Antibody Fv variants against a DUF2653 domain-containing protein

The target was a DUF2653 domain-containing protein from Bacilli, and the sequence used may represent just one domain of it. The binder was an antibody Fv of 228 residues.

Target sequence: MEKLTLLEQDLINAVCLFHAKFKNTAPEDVEVELMYDDVAGYSAEAFYNGQLDVYNSVNFIMALRLYIDEQLGRDSMSARISLAIDDEEGMIAHVEF

Starting Fv: VH: EVQLVQSGAEVKKPGSSVKVSCKASGYTSNYYWIHWVRQAPGQGLEWIGEIFVYFELTKYNQKFKDRATLTVDKSTSTAYMELSSLRSEDTAVYYCARSPIPDHSYGFDVWGQGTLVTVSS VL: DIQMTQSPSSVSASVGDRVTITCKASQSIDDNLAWYQQKPGKSPKLLIYKAGNLGSGVPSRFSDSGSGTDFTLTISSLQPEDFATYFCQQLYDDPWTFGGGTKVEIK

Here is the predicted structure of the unmutated complex.
Amino acid sequence: MEKLTLLEQDLINAVCLFHAKFKNTAPEDVEVELMYDDVAGYSAEAFYNGQLDVYNSVNFIMALRLYIDEQLGRDSMSARISLAIDDEEGMIAHVEF
Amino acid sequence: EVQLVQSGAEVKKPGSSVKVSCKASGYTSNYYWIHWVRQAPGQGLEWIGEIFVYFELTKYNQKFKDRATLTVDKSTSTAYMELSSLRSEDTAVYYCARSPIPDHSYGFDVWGQGTLVTVSS
Amino acid sequence: DIQMTQSPSSVSASVGDRVTITCKASQSIDDNLAWYQQKPGKSPKLLIYKAGNLGSGVPSRFSDSGSGTDFTLTISSLQPEDFATYFCQQLYDDPWTFGGGTKVEIK
């Protein structure tokens, strides 16, 4: 069993990269805010070219899986991904292969 | 230019299955949704399900969950919809369509030409 | 499932007329609505997405308004090529349900 922790900047980068693929733009042009709500759960907001797009928890996890596949070179579909709030690191993801 | 080209019309008997293909061209990656939507003669549109090509992740309209199977062959960029236990009310034109990003709110921007499936004894 | 109710089911109009089609969702869908045009024997074509955004190559005579539960599609000056059936679709929550359609016919 192998474990990996994605830190808040990794999560932001994952959503930036994911969103940029679809907007045919560079990831640095995308602004991302990570969000948590006790009722709605984890989400992210991506802002580009005057438009705000919401990544609900399902699409947020999908962005993380693509990041794991493409940026980390690992098989994300064999992994369990769980989001958490860490007192020191902010929003993080625990990834277990 | 992105295009979706579907297989030809089919005539089927009740109780049989049909498998419709949808070949995508003009894409540079496997990172998109393919949806399946049907339209009975003179009727509205009904969403059957979707598959995210890269991950092969599927989601079905609960109405079709027990009878529909969505698959994809990433090497040929071809999506498939199989519908089993056919009945006369399954007679319809079946479309494949694309969502341009994972956020579905951008609509289905590319549609295949449609495949008529006729179910009769 | 979110139900989408379109009205009217059909409308007869002349070239140059202003045509308005309405779509009502059974619950709030925010701005997650798309409009499609379907000509006889053809596949649907995306007109408007995310309430207010025109699809590629769609003429500016097409517009929509609304949010929440009540939406309208407006064709400001009907052209001969606009005779078709129009569908709304909610994209807020699966299944991605469509309205029953509105057929626009030449008077």

The site lay mainly on helices, where the target's nonpolar F18, F22, M62, L66 and M77 were accompanied by the charged K21, R65, D69 and E70. It also took in a strand running from Q51 to Y55.

All structures were modelled, and every effect on binding described here came from computation rather than experiment. Binder residues are marked VH or VL, and unmarked residues belong to the target. Numbering is sequential along each chain and follows no antibody scheme. Each mutant was made from, and compared with, the baseline, meaning the best design up to that point.

1. VL N53→Q was expected to leave affinity for the target about the same. Neither asparagine nor the longer glutamine made steady contact with the target from this CDR-L2 position, which probably explains why exchanging one amide for another mattered so little. The starting Fv remained the baseline.

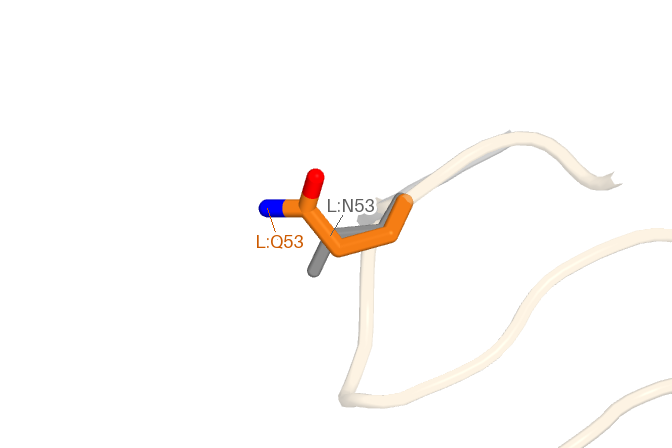
VL N53→Q with the old binder laid onto the new pose, the old side chain gray and the new one orange; target residues, blue in other close-ups, are too distant to be drawn. Here and below, any dashes link polar atoms that lie close in one sampled model; the text follows the consensus of the predictions, so the two can differ.

2. Under VH Y31→F and VH F55→N together, predicted binding was worse. In the baseline, VH Y31 in CDR-H1 lay against F18, K21, F22 and L66, while VH F55 in CDR-H2 sat among M62, R65, L66 and M77. The mutant could not be placed reliably on the target. Trading a ring for a small amide in nonpolar surroundings was a plausible cost, but its effect could not be separated from the loss of the tyrosine hydroxyl. Neither substitution was kept.

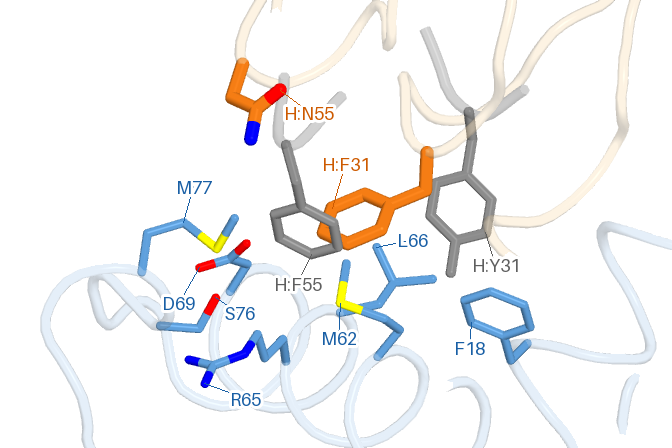
VH Y31→F and VH F55→N, with target residues F18, M62, R65, L66, D69, S76 and M77.

3. With VH I101→P in CDR-H3, predicted affinity rose. Isoleucine had touched only F22, whereas proline lay against both F18 and F22. Nearby, VH P102 gained contact with D53, and VH Y31 lost contact with F18. Proline rings often fit well against aromatic faces, and this one may also have stiffened the loop. The mutant became the baseline.

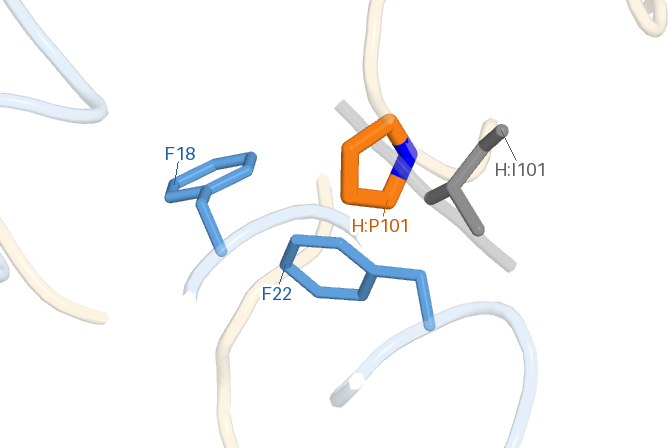
VH I101→P, with target residues F18 and F22.

4. VH F55→Y, compared with the baseline, was predicted to reduce affinity sharply. The phenylalanine had nestled against M62, R65, L66 and M77, and with tyrosine the model gave no dependable binding arrangement. As the only addition was a hydroxyl, this spot may have lacked either room or a hydrogen-bond partner for it. The substitution was dropped.

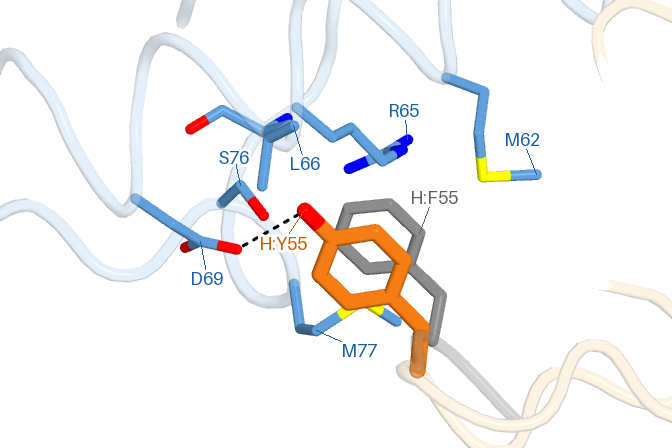
VH F55→Y, shown among target residues including M62, R65, L66 and M77.

5. In terms of predicted binding, VH L57→T was neither a clear gain nor a clear loss. The CDR-H2 leucine had rested on M77, which the smaller, more polar threonine only grazed. That contact apparently contributed little, and the baseline was left as it stood.

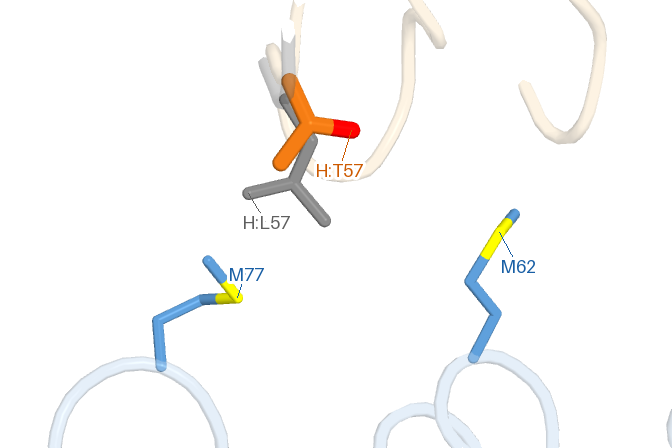
VH L57→T, with target residues M62 and M77.

6. VH F55→M left the Fv a much weaker predicted binder. No trustworthy model of the complex emerged to show whether methionine could reach M62, R65, L66 and M77 as the ring had. Methionine is nonpolar but flexible, so the result suggested that this position needed a particular shape as well as hydrophobicity. VH F55 was retained.

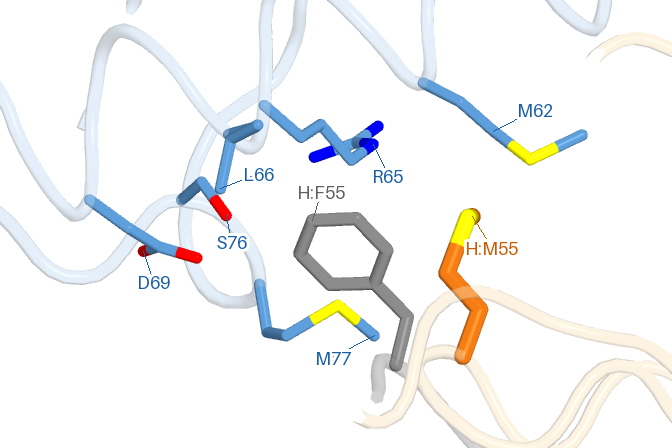
VH F55→M, with target residues M62, R65, L66, D69, S76 and M77.

7. VH W33→Q was expected to lower affinity for the target. The CDR-H1 tryptophan had leaned on M62, while glutamine made no lasting contact, and VH P102 also came away from D53. A broad indole ring probably covered the methionine in a way that a narrow, polar side chain could not. The baseline was unchanged.

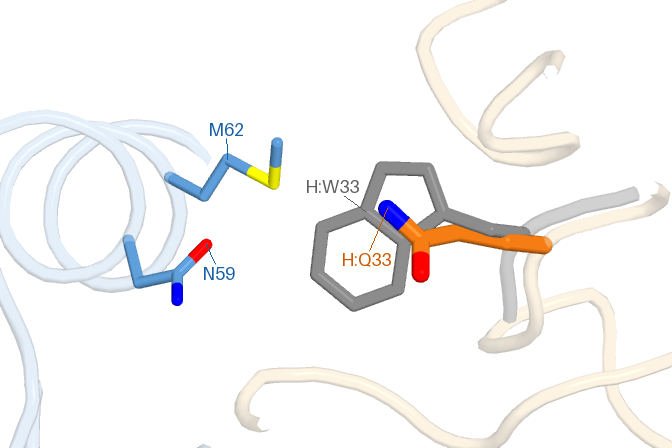
VH W33→Q, with target residues N59 and M62.

8. Under VH Y31→V, predicted binding was better. In this baseline the tyrosine had contacted K21, F22 and L66 and hydrogen-bonded to E70. Valine instead sat against F18 and K21. VH Y54 moved its hydrogen bond from D69 to E70, and VH S29 gained one to the backbone of K21, although VH Y106 lost its bond to Q51 and VL K50 its salt bridge to D53. The smaller aliphatic side chain may have let the loops settle more favorably on the helices. This mutant became the baseline.

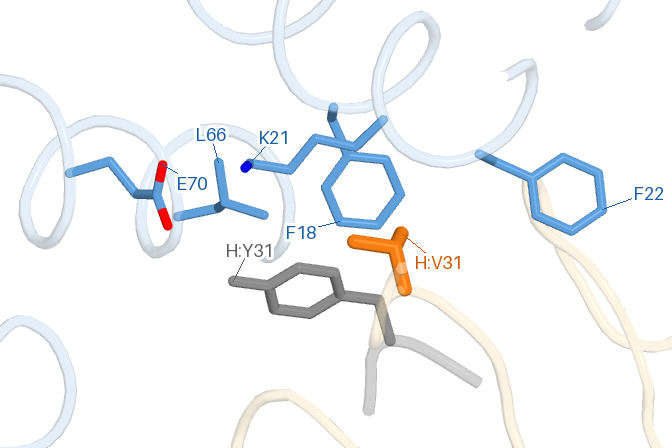
VH Y31→V, with target residues F18, K21, F22, L66 and E70.

9. When the binder was modified by VH F55→Q, its predicted affinity fell steeply. Glutamine stayed on M77 but gave up M62, R65 and L66. Elsewhere, VH R98 lost contact with F22 and VH P102 with V54. VH Y106 gained contact with F22 and hydrogen bonds to K23 and Q51, but these seemingly could not make up for the missing nonpolar packing. The mutant was set aside.

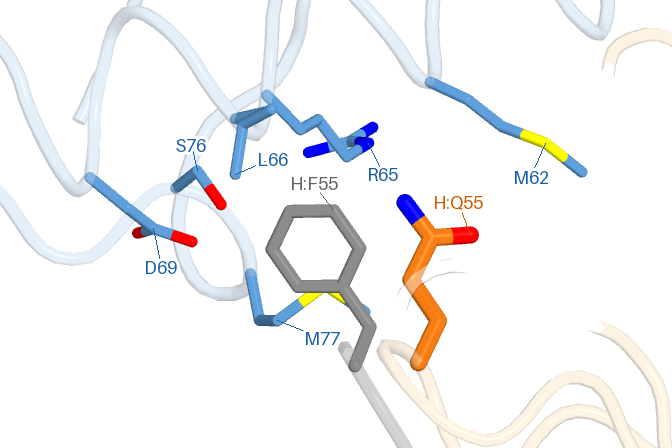
VH F55→Q, shown beside target residues including M62, R65, L66 and M77.

10. VH R98→W, compared with the baseline, was predicted to reduce affinity. The arginine, at the base of CDR-H3, had reached F22. Tryptophan made no consistent contact with the target, and the hydrogen bond from VH S29 to the K21 backbone disappeared. Although an aromatic ring might seem a natural partner for F22, the rigid indole perhaps could not follow the path of the long, flexible arginine. VH R98 stayed.

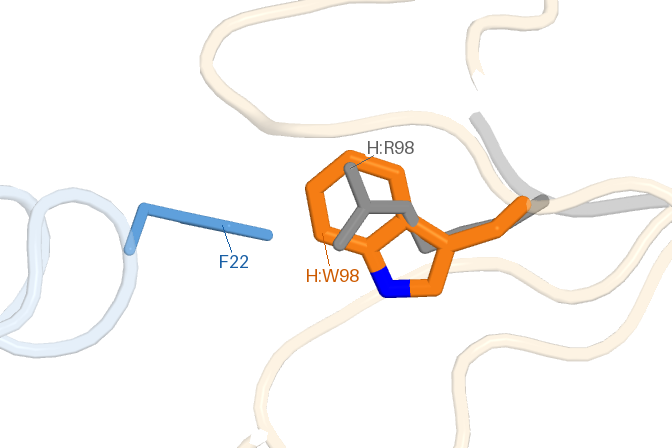
VH R98→W, with target residue F22.

11. In terms of predicted binding, VH Y54→T was a large step backward. The CDR-H2 tyrosine had lain against L66 and E70 and hydrogen-bonded to E70. The mutant's position on the target was uncertain, but threonine, despite having its own hydroxyl, was probably too short to do either job. The baseline kept its tyrosine.

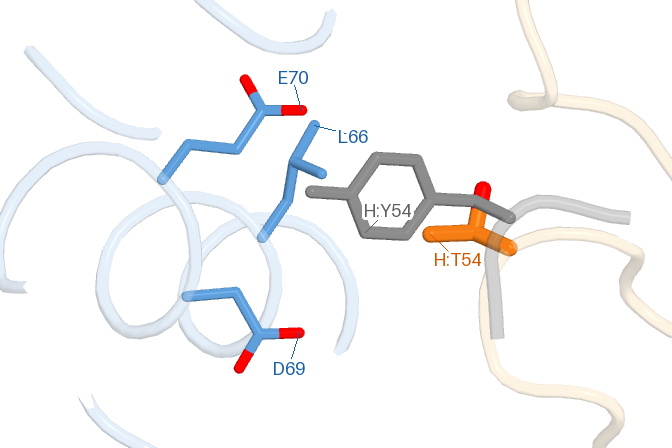
VH Y54→T, with target residues L66, D69 and E70.

12. VH D103→G left the Fv a stronger predicted binder. The CDR-H3 aspartate had only brushed V54, N56 and N59, and glycine only brushed N59, so direct contacts did not explain the gain. In the starting model the aspartate had been near the target's D53, and removing it may have relieved repulsion between negative charges. The substitution was carried forward.

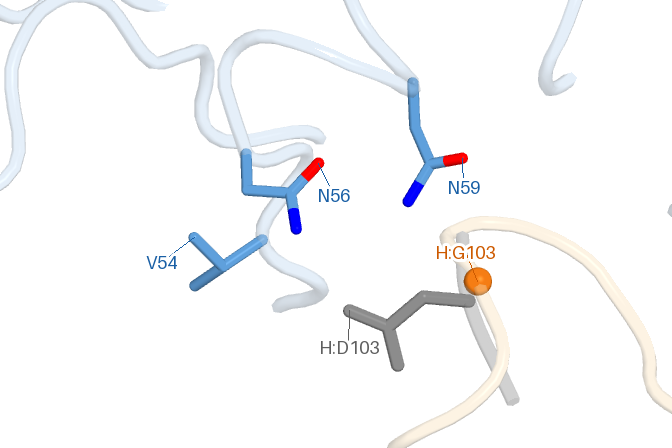
VH D103→G, with target residues V54, N56 and N59.

13. VH V31→L and VH L57→T together were expected to raise affinity for the target. VH L31 kept the valine's contacts with F18 and K21 and also reached F22. VH T57 merely skimmed M77, where leucine had met M62 and M77. VH W33 picked up contact with M62, and VH Y106 regained its hydrogen bond to Q51. Against this, VH S29 lost its bond to K21, and packing was lost between VH F52 and F18 and between VH Y54 and E70. Since VH L57→T had been neutral in mutant 5, the longer reach of VH L31 was the likelier cause, though neither substitution was tested alone on this baseline. Both were carried forward.

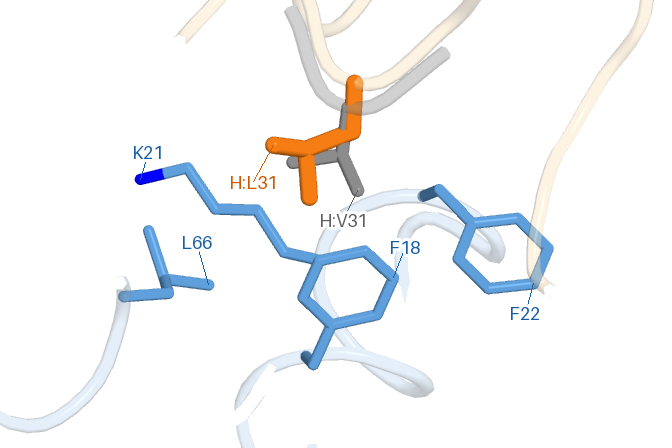
VH V31→L, with target residues F18, K21, F22 and L66.

14. Under VH P101→L, predicted binding was far worse. Proline had fitted against F18 and F22, and the leucine mutant could not be positioned with any certainty. Isoleucine had also been inferior here, which suggested that proline's compact ring or backbone constraint mattered more than nonpolar bulk. VH P101 was retained.

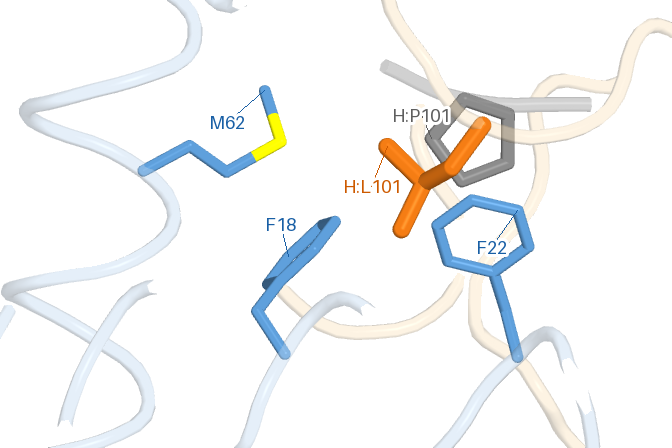
VH P101→L, with the mutant laid onto the earlier design's pose beside target residues F18, F22 and M62.

15. With VH Y106→L in CDR-H3, predicted affinity fell. Tyrosine had hydrogen-bonded to Q51 and D53 and rested against D53. Leucine, whose side chain cannot form hydrogen bonds, made no stable contact with this polar stretch of strand. A new contact between VH P102 and V54 apparently did not compensate, and the substitution was dropped.

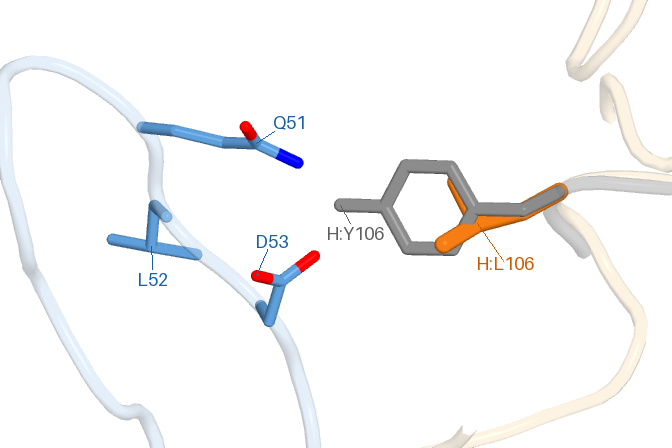
VH Y106→L, with target residues Q51, L52 and D53.

16. VH F55→I, compared with the baseline, was predicted to reduce affinity greatly. The ring's fit among M62, R65, L66 and M77 gave way to a complex too uncertain to interpret. As with methionine, nonpolar character was not enough, perhaps because the short, branched isoleucine lacked the ring's reach and flat face. The baseline stood.

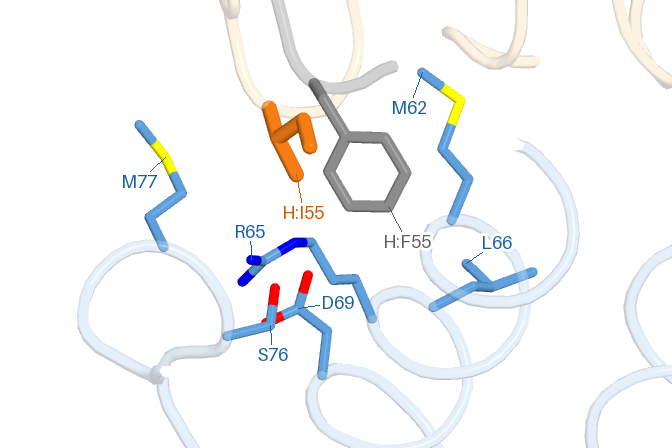
VH F55→I, with target residues M62, R65, L66, D69, S76 and M77.

17. In terms of predicted binding, VH G103→L was about level with the baseline. Leucine contacted D53, Y55 and N59, where glycine had scarcely met N59. VH P102 gained contact with F18 and F22, and VH Y106 a hydrogen bond to K23. However, VH L31 and VH P101 came off F18, and VH Y54 lost its bond to E70, so gains and losses may have cancelled. Tolerance of leucine also suggested that mutant 12 owed more to losing a charge than to glycine's size or flexibility. VH G103 was kept.

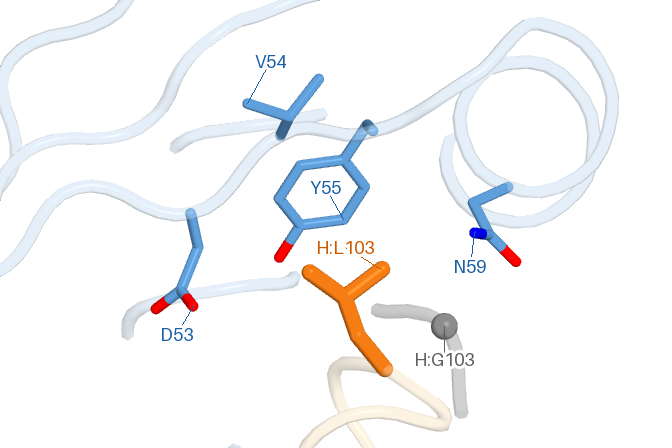
VH G103→L, with target residues D53, V54, Y55 and N59.

The best design overall was mutant 13, which differed from the start by VH Y31→L, VH L57→T, VH I101→P and VH D103→G. It was predicted to bind far better than the starting Fv, and its interface was modelled with confidence.

Final Fv: VH: EVQLVQSGAEVKKPGSSVKVSCKASGYTSNLYWIHWVRQAPGQGLEWIGEIFVYFETTKYNQKFKDRATLTVDKSTSTAYMELSSLRSEDTAVYYCARSPPPGHSYGFDVWGQGTLVTVSS VL: DIQMTQSPSSVSASVGDRVTITCKASQSIDDNLAWYQQKPGKSPKLLIYKAGNLGSGVPSRFSDSGSGTDFTLTISSLQPEDFATYFCQQLYDDPWTFGGGTKVEIK

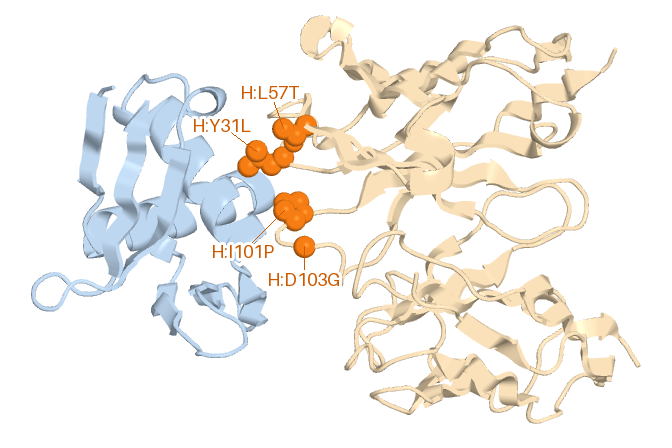
The whole final complex, with the target pale blue, the binder pale orange and the side chains that differ from the start as orange spheres.

Taken together, the predictions favored an interface carried by VH, with aromatic side chains on the target's helices. They called for phenylalanine at VH 55 against M62, R65, L66 and M77, and tyrosine at VH 54 to cover L66 and hydrogen-bond to D69 and E70. Tryptophan was favored at VH 33, where it shared M62 with the untested VH F52. Around F18 and F22, the preference was for proline at VH 101 and an aliphatic residue at VH 31, leucine in the best design. Toward the strand, it was for tyrosine at VH 106, bonding to Q51 and D53, and an uncharged residue at VH 103. VH 57 and VL 53 tolerated the substitutions tried.

The predictions weighed most heavily against replacing VH F55, even with tyrosine or another nonpolar residue, shortening VH Y54 to threonine, or exchanging VH P101 for leucine. They also disfavored glutamine at VH 33, tryptophan in place of VH R98, leucine at VH 106, and an acidic side chain at VH 103 near the target's D53.